# Editing a minibinder against ethanolamine kinase

Target, ethanolamine kinase from Sauria (possibly a single domain): SSSSSSCRGFDIANHFCEWVYSYAHDEWPFYTASPENYPSREQQLHFIRCYLEEAGGKADPPSPEEQDRLEAKMLLEISRFTLASHFFWGLWSILQAKISTIEFGYLEYAQGRFEAYFQQKARGE

Starting binder, 66 residues: MKERRRKLIEIAEEMKRIPRSEEELQKFLDEVFPDSDDPESERIIALFKEMYVKAIKVLEELLKEE

Backbone model:
């Protein structure tokens, strides 16, 4: 199980973003973004349930009401951390545009992550 | 060549719309990491701050090269 519960949302958000971005594209900018592949609420809940079962180990399971509250809390946390994921990886990509020797559209990628950040923020407001 | 400079300018304008000061970045990170007392969370927050400063500097350097 994870020893850092306050960082789990960031790890899960980064994982969910992996559903959107593919780096196997063989033409410029050498990635594709498919925002429609971001997991649905039900897909996120399924992942969360599996995650919590592994993290819980031998502990007594929570009541259904406690489970529902935890799942709702984690969905909210993951949403906030998805904003952080877009922000972080956008910044990272600007750095890579200068220092990386890999042929990749780092500036395009940064713009895409920032656009995703702003679109999500606008929807949550 | 003009295309790359134009894109760098666009990115610079986009960055003005996200947290730009250490105070604004700290407020954003406090919102995202509300229980940030543990060492791993503190490390991640420090990384965000470092990445932001580095990204600004890199963007300015790339604009000078163009």
């Amino acid at each position: 199980s994870s020893s850092s519960s306050s960082c789990r949302g960031f790890d899960i958000a980064n994982h969910f973003c992996e559903w959107v971005y593919s780096y196997a594209h063989d033409e410029w900018p050498f990635y594709t973004a498919s925002p429609e592949n971001y997991p649905s609420r039900e897909q996120q809940l399924h992942f969360i349930r599996c995650y919590l079962e592994e993290a819980g180990g031998k502990a007594d399971p929570p009541s259904p009401e406690e489970q529902d509250r935890l799942e709702a809390k984690m969905l909210l946390e993951i949403s906030r951390f998805t904003l952080a994921s877009h922000f972080f990886w956008g910044l990272w990509s600007i750095l890579q545009a200068k220092i990386s020797t890999i042929e990749f559209g780092y500036l395009e990628y940064a713009q895409g992550r920032f656009e995703a950040y702003f679109q999500q923020k606008a929807r949550g407001e | 060549m003009k295309e790359r400079r134009r894109k760098l300018i666009e990115i610079a304008e986009e960055m003005k719309r996200i947290p730009r000061s250490e105070e604004e970045l700290q407020k954003f990170l406090d919102e995202v990491f509300p229980d940030s007392d543990d060492p791993e969370s503190e490390r991640i927050i420090a990384l965000f701050k470092e990445m932001y400063v580095k990204a600004i500097k890199v963007l300015e350097e790339l604009l000078k090269e163009e």

The binder's three helices cover a largely helical target surface, with nonpolar F87, F88, L91 and I94 bordered by polar K98 and Q111. All structures and effects here are computed, and none has been confirmed by experiment.

Each trial edits the template, the best design so far. Edited residues are the binder's, and the residues they touch are the target's.

## Helices 1 and 3

Trial 1. I9, in helix 1, has no stable contact with the target. What does I9E do?

Prediction: The edit is neutral and is not kept. Glutamate also makes no lasting contact, which probably explains why the charge is tolerated.

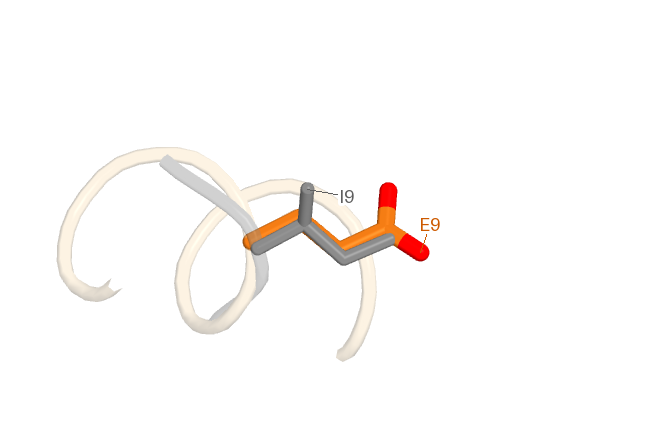
I9E, with no target residue near enough to draw; close-ups show old side chains in gray, new ones in orange and target residues in blue. Each close-up shows one of several predicted models, with close polar atoms joined by dashes; the text follows the consensus of the predictions, so the two can differ.

Trial 2. V58, in helix 3, rests against I94, L95 and K98. How does V58D fare?

Prediction: The variant is expected to be a much weaker binder. Aspartate touches only K98. The nearby positive charge apparently cannot repay the lost nonpolar packing.

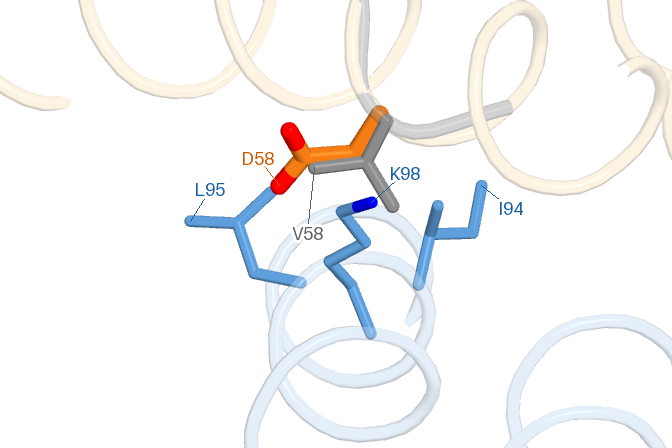
V58D with target I94, L95 and K98.

Trial 3. In helix 3, L47 touches F88, while A55 touches L91 and I94. What follows from L47Q with A55M?

Prediction: A large loss is predicted. Glutamine leaves F88, methionine keeps alanine's partners, and binder M51 loses L95. Added polarity at 47, crowding at 55 or both could be responsible.

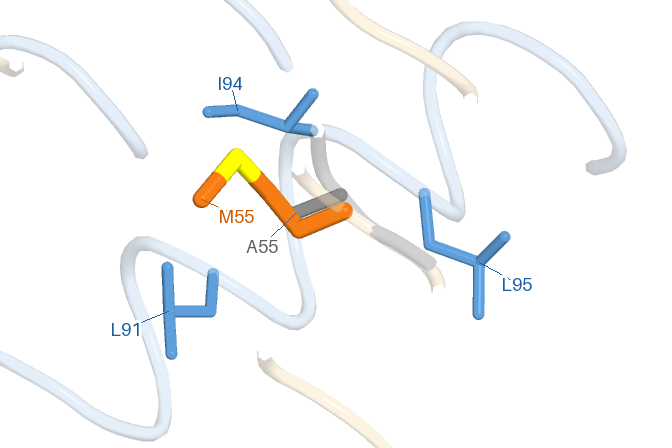
A55M with target L91, I94 and L95.

Trial 4. I44, in helix 3, lies against C7. Does I44V matter?

Prediction: The edit is neutral, so the template stands. Valine touches both C7 and F10, suggesting that a smaller branched side chain serves equally well.

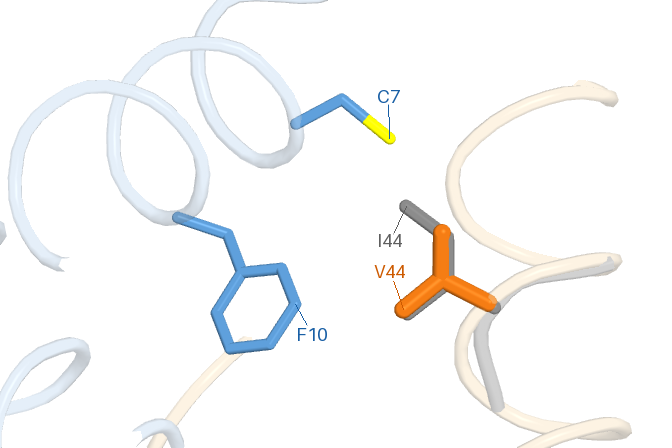
I44V with target C7 and F10.

Trial 5. K7, in helix 1, lies along L107, E108 and Q111, hydrogen bonding to Q111. What is the effect of K7D?

Prediction: The variant is predicted to bind more weakly. Aspartate only grazes E108 and Q111. It is probably too short to pack here, and its charge may repel E108.

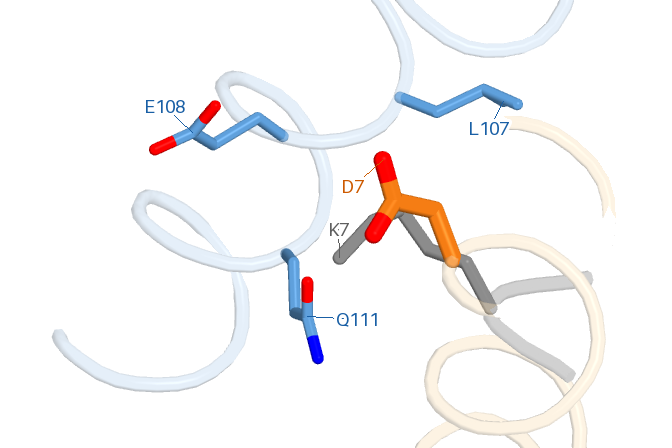
K7D with target L107, E108 and Q111.

## Helix 2 and the following loop

Trial 6. P34, in the loop after helix 2, makes no sustained target contact. What does P34R do?

Prediction: The design is predicted to bind much more tightly and becomes the template. Arginine lies against R80 despite their like charges. Binder E31 and V32 also reach R80, and binder F28 gains L83. Removing the rigid proline may let this stretch settle against the target.

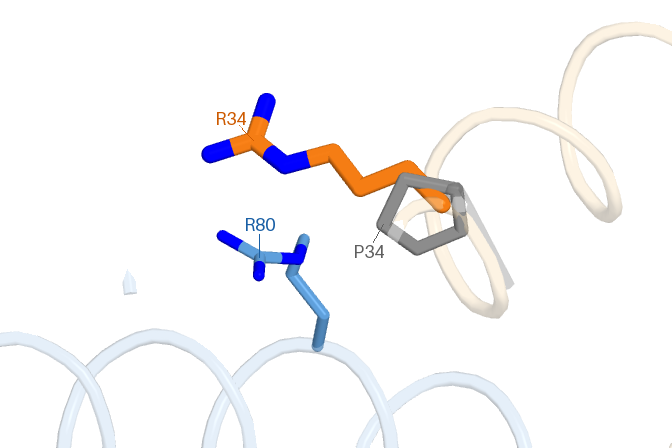
P34R with target R80.

Trial 7. V32, in helix 2, now touches R80, F81 and A84. How does V32T compare?

Prediction: No real change is expected, and the template stays. Threonine, similar in shape but polar, retains only F81, so the other two contacts seem dispensable.

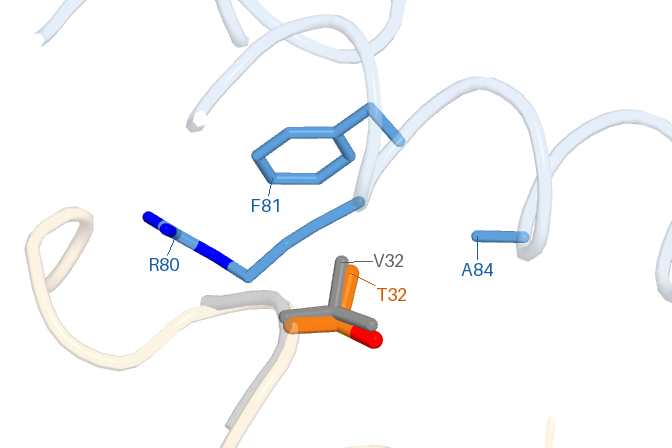
V32T with target R80, F81 and A84.

Trial 8. R34 sits against R80, positive charge beside positive charge. What happens with R34I?

Prediction: The swap is neutral and is not adopted. Isoleucine has no persistent target contact, so the earlier predicted gain probably owes more to losing proline than to adding arginine.

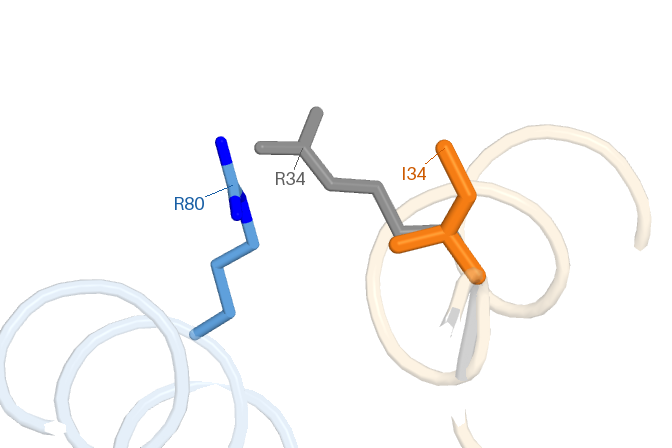
R34I with target R80.

## The target's aromatic face

Trial 9. E14, in helix 1, is near the like-charged E115, and L47 touches F88. What do E14T and L47F do together?

Prediction: The pair is neutral and is set aside. Threonine hydrogen bonds to Q111 and touches F114 and F118, while phenylalanine keeps F88. Binder K7 loses its hydrogen bond to Q111, so gains and losses may cancel.

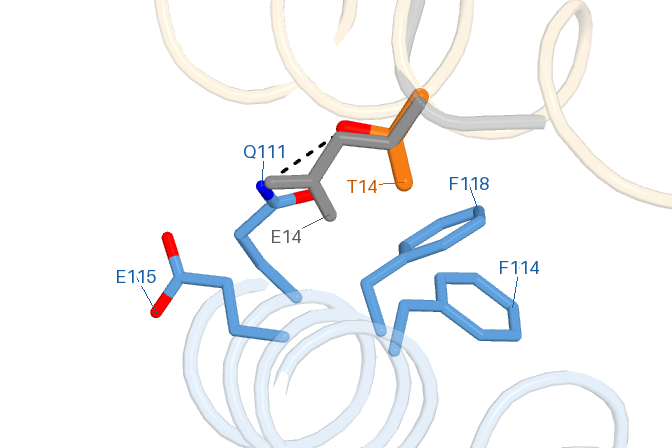
E14T with target Q111, F114, E115 and F118.

Trial 10. I18, in helix 1, touches F87, Y117 and F118; Y52, in helix 3, touches F87 and L91. How does I18T with Y52I fare?

Prediction: Binding is expected to be about the same, leaving the template unchanged. Threonine loses only Y117, and isoleucine keeps both of tyrosine's partners. These smaller side chains apparently preserve enough packing.

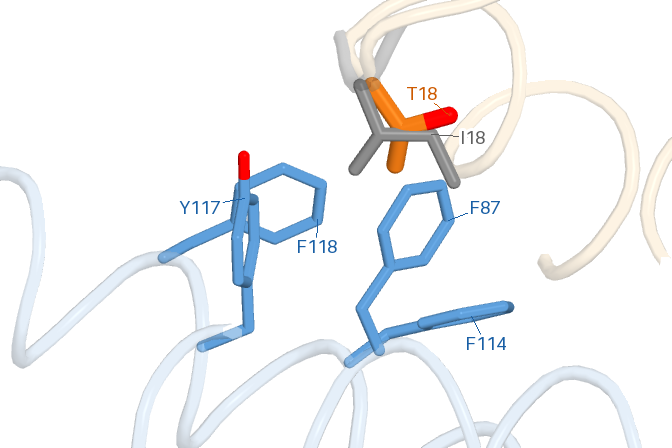
I18T with target F87, F114, Y117 and F118.

Trial 11. F28, in helix 2, contacts L83, A84, F87 and Y117. What is the effect of F28L?

Prediction: The edit is predicted to be strongly deleterious. Leucine reaches only F87. Although nonpolar, it probably lacks the breadth to span this patch as a ring does.

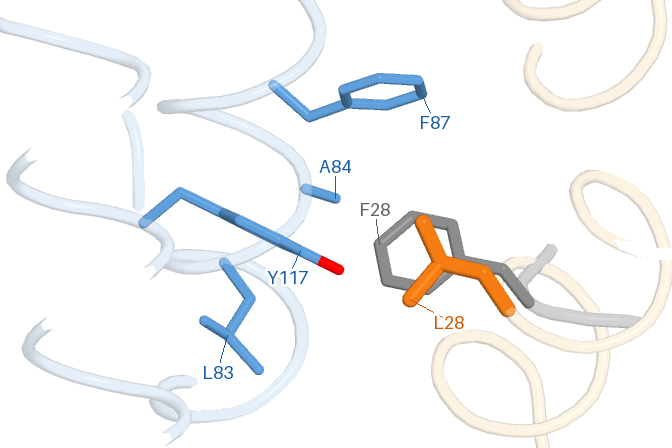
F28L with target L83, A84, F87 and Y117.

Trial 12. I11, in helix 1, touches I94, L107 and F114, while F28 spans the patch just described. What comes of I11V with F28W?

Prediction: The pair is predicted to be beneficial, and both edits enter the template. Tryptophan keeps all of phenylalanine's partners, and valine trades L107 for Q111. Binder E14 gains a hydrogen bond to Q111, and binder M15 reaches F87. The larger ring may fill the patch better, or valine may let helix 1 sit more snugly; the trial cannot separate them.

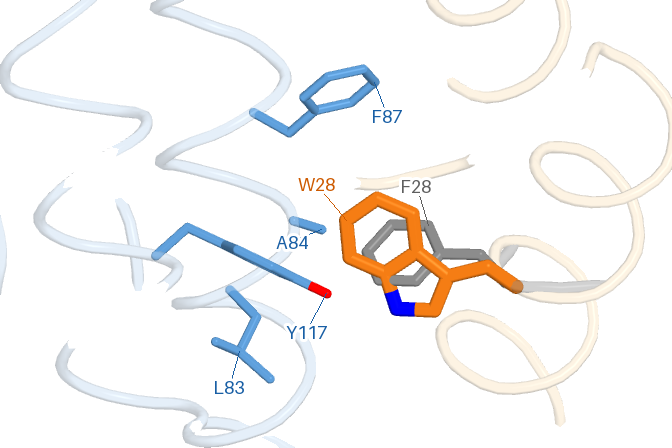
F28W with target L83, A84, F87 and Y117.

Trial 13. M15, in helix 1, contacts F87, L91 and F114; K54, in helix 3, only brushes L95. What do M15V and K54Q do?

Prediction: They are neutral together and are not kept. Valine retains only F114, and glutamine remains marginal. Binder Y52 picks up L91 and binder W28 hydrogen bonds to Y117, perhaps compensating.

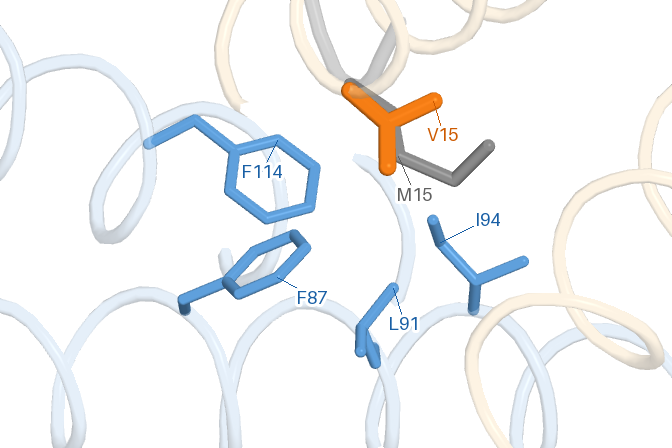
M15V with target F87, L91, I94 and F114.

Trial 14. M15 is still in place, and V58 now touches I94 and K98. How does M15V with V58I compare?

Prediction: Neither a gain nor a loss is predicted, so the template holds. V15 again keeps only F114, while isoleucine adds L95. Unlike aspartate, it preserves the nonpolar surface that position 58 seems to need.

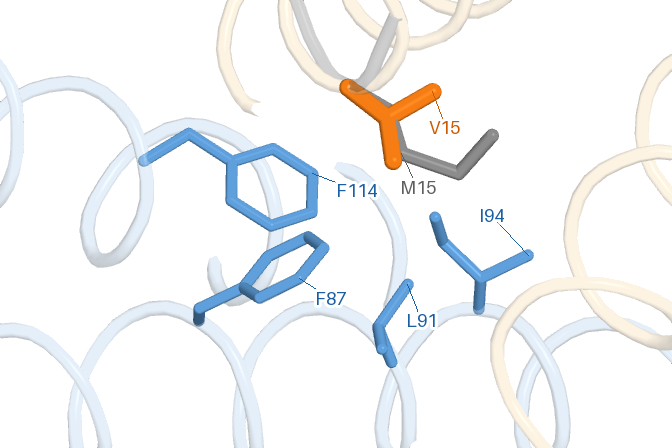
M15V, from the pairing with V58I, with target F87, L91, I94 and F114.

## The rim of the site

Trial 15. K7 still touches L107, E108 and Q111, and loop residue S36 skims C7 and F81. What follows from K7L with S36Y?

Prediction: The combination is neutral and is not carried forward. Leucine keeps lysine's packing without its hydrogen bond, hinting that reach matters more than positive charge. Tyrosine lies against C7, E77 and F81 and hydrogen bonds to E77 and the G9 backbone, yet no net benefit appears.

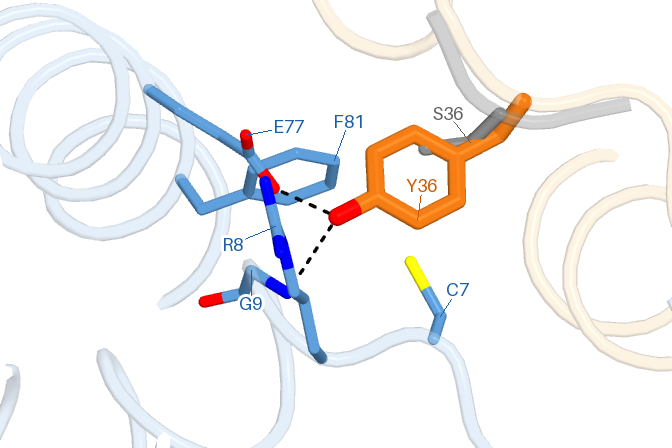
S36Y with target C7, R8, G9, E77 and F81.

Trial 16. S41, in helix 3, makes only a glancing contact with C7. What does S41I do?

Prediction: The variant is expected to be a weaker binder. Isoleucine finds no stable target partner, and binder M15 loses F87, but the contacts do not clearly explain the result.

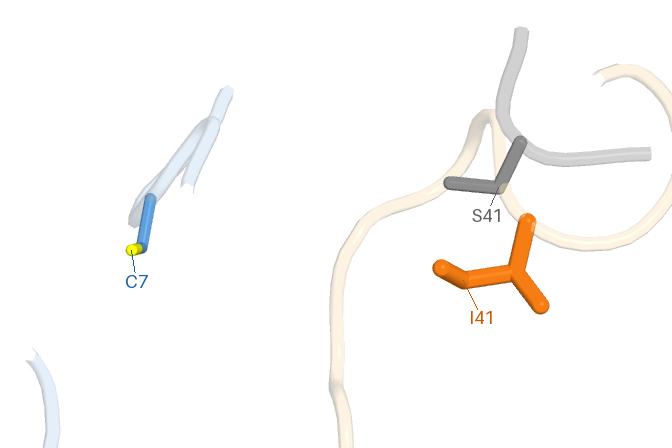
S41I with target C7.

## What this target wants from a binder

The best design comes from trial 12. It carries I11V, F28W and P34R and is predicted to bind much more tightly than the starting binder.

Final binder: MKERRRKLIEVAEEMKRIPRSEEELQKWLDEVFRDSDDPESERIIALFKEMYVKAIKVLEELLKEE

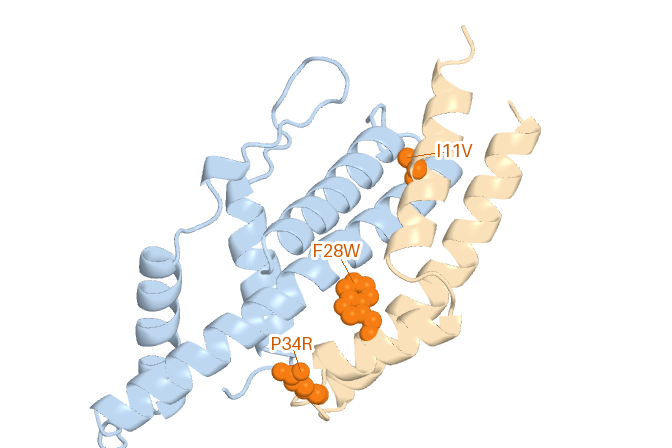
The final complex, with the target in pale blue, the binder in pale orange and side chains that differ from the start as orange spheres.

The predictions favor a broad aromatic ring at binder position 28, across target L83, A84, F87 and Y117, and valine or isoleucine at 58, beside target I94. Binder position 7 suits a side chain long enough to reach target L107, and arginine or isoleucine outperforms proline at 34.

Binder F48 and M51 cover the nonpolar center around target F88 and L91, while binder E61 and E65 form salt bridges with target K98, though none of these was varied. Binder positions 15, 18, 32, 44 and 52 tolerate the substitutions tried, some only tested in pairs.

The predictions argue against aspartate at binder position 7 or 58, leucine at 28, isoleucine at 41, and L47Q combined with A55M. Extra contacts at the rim do not by themselves ensure a predicted gain.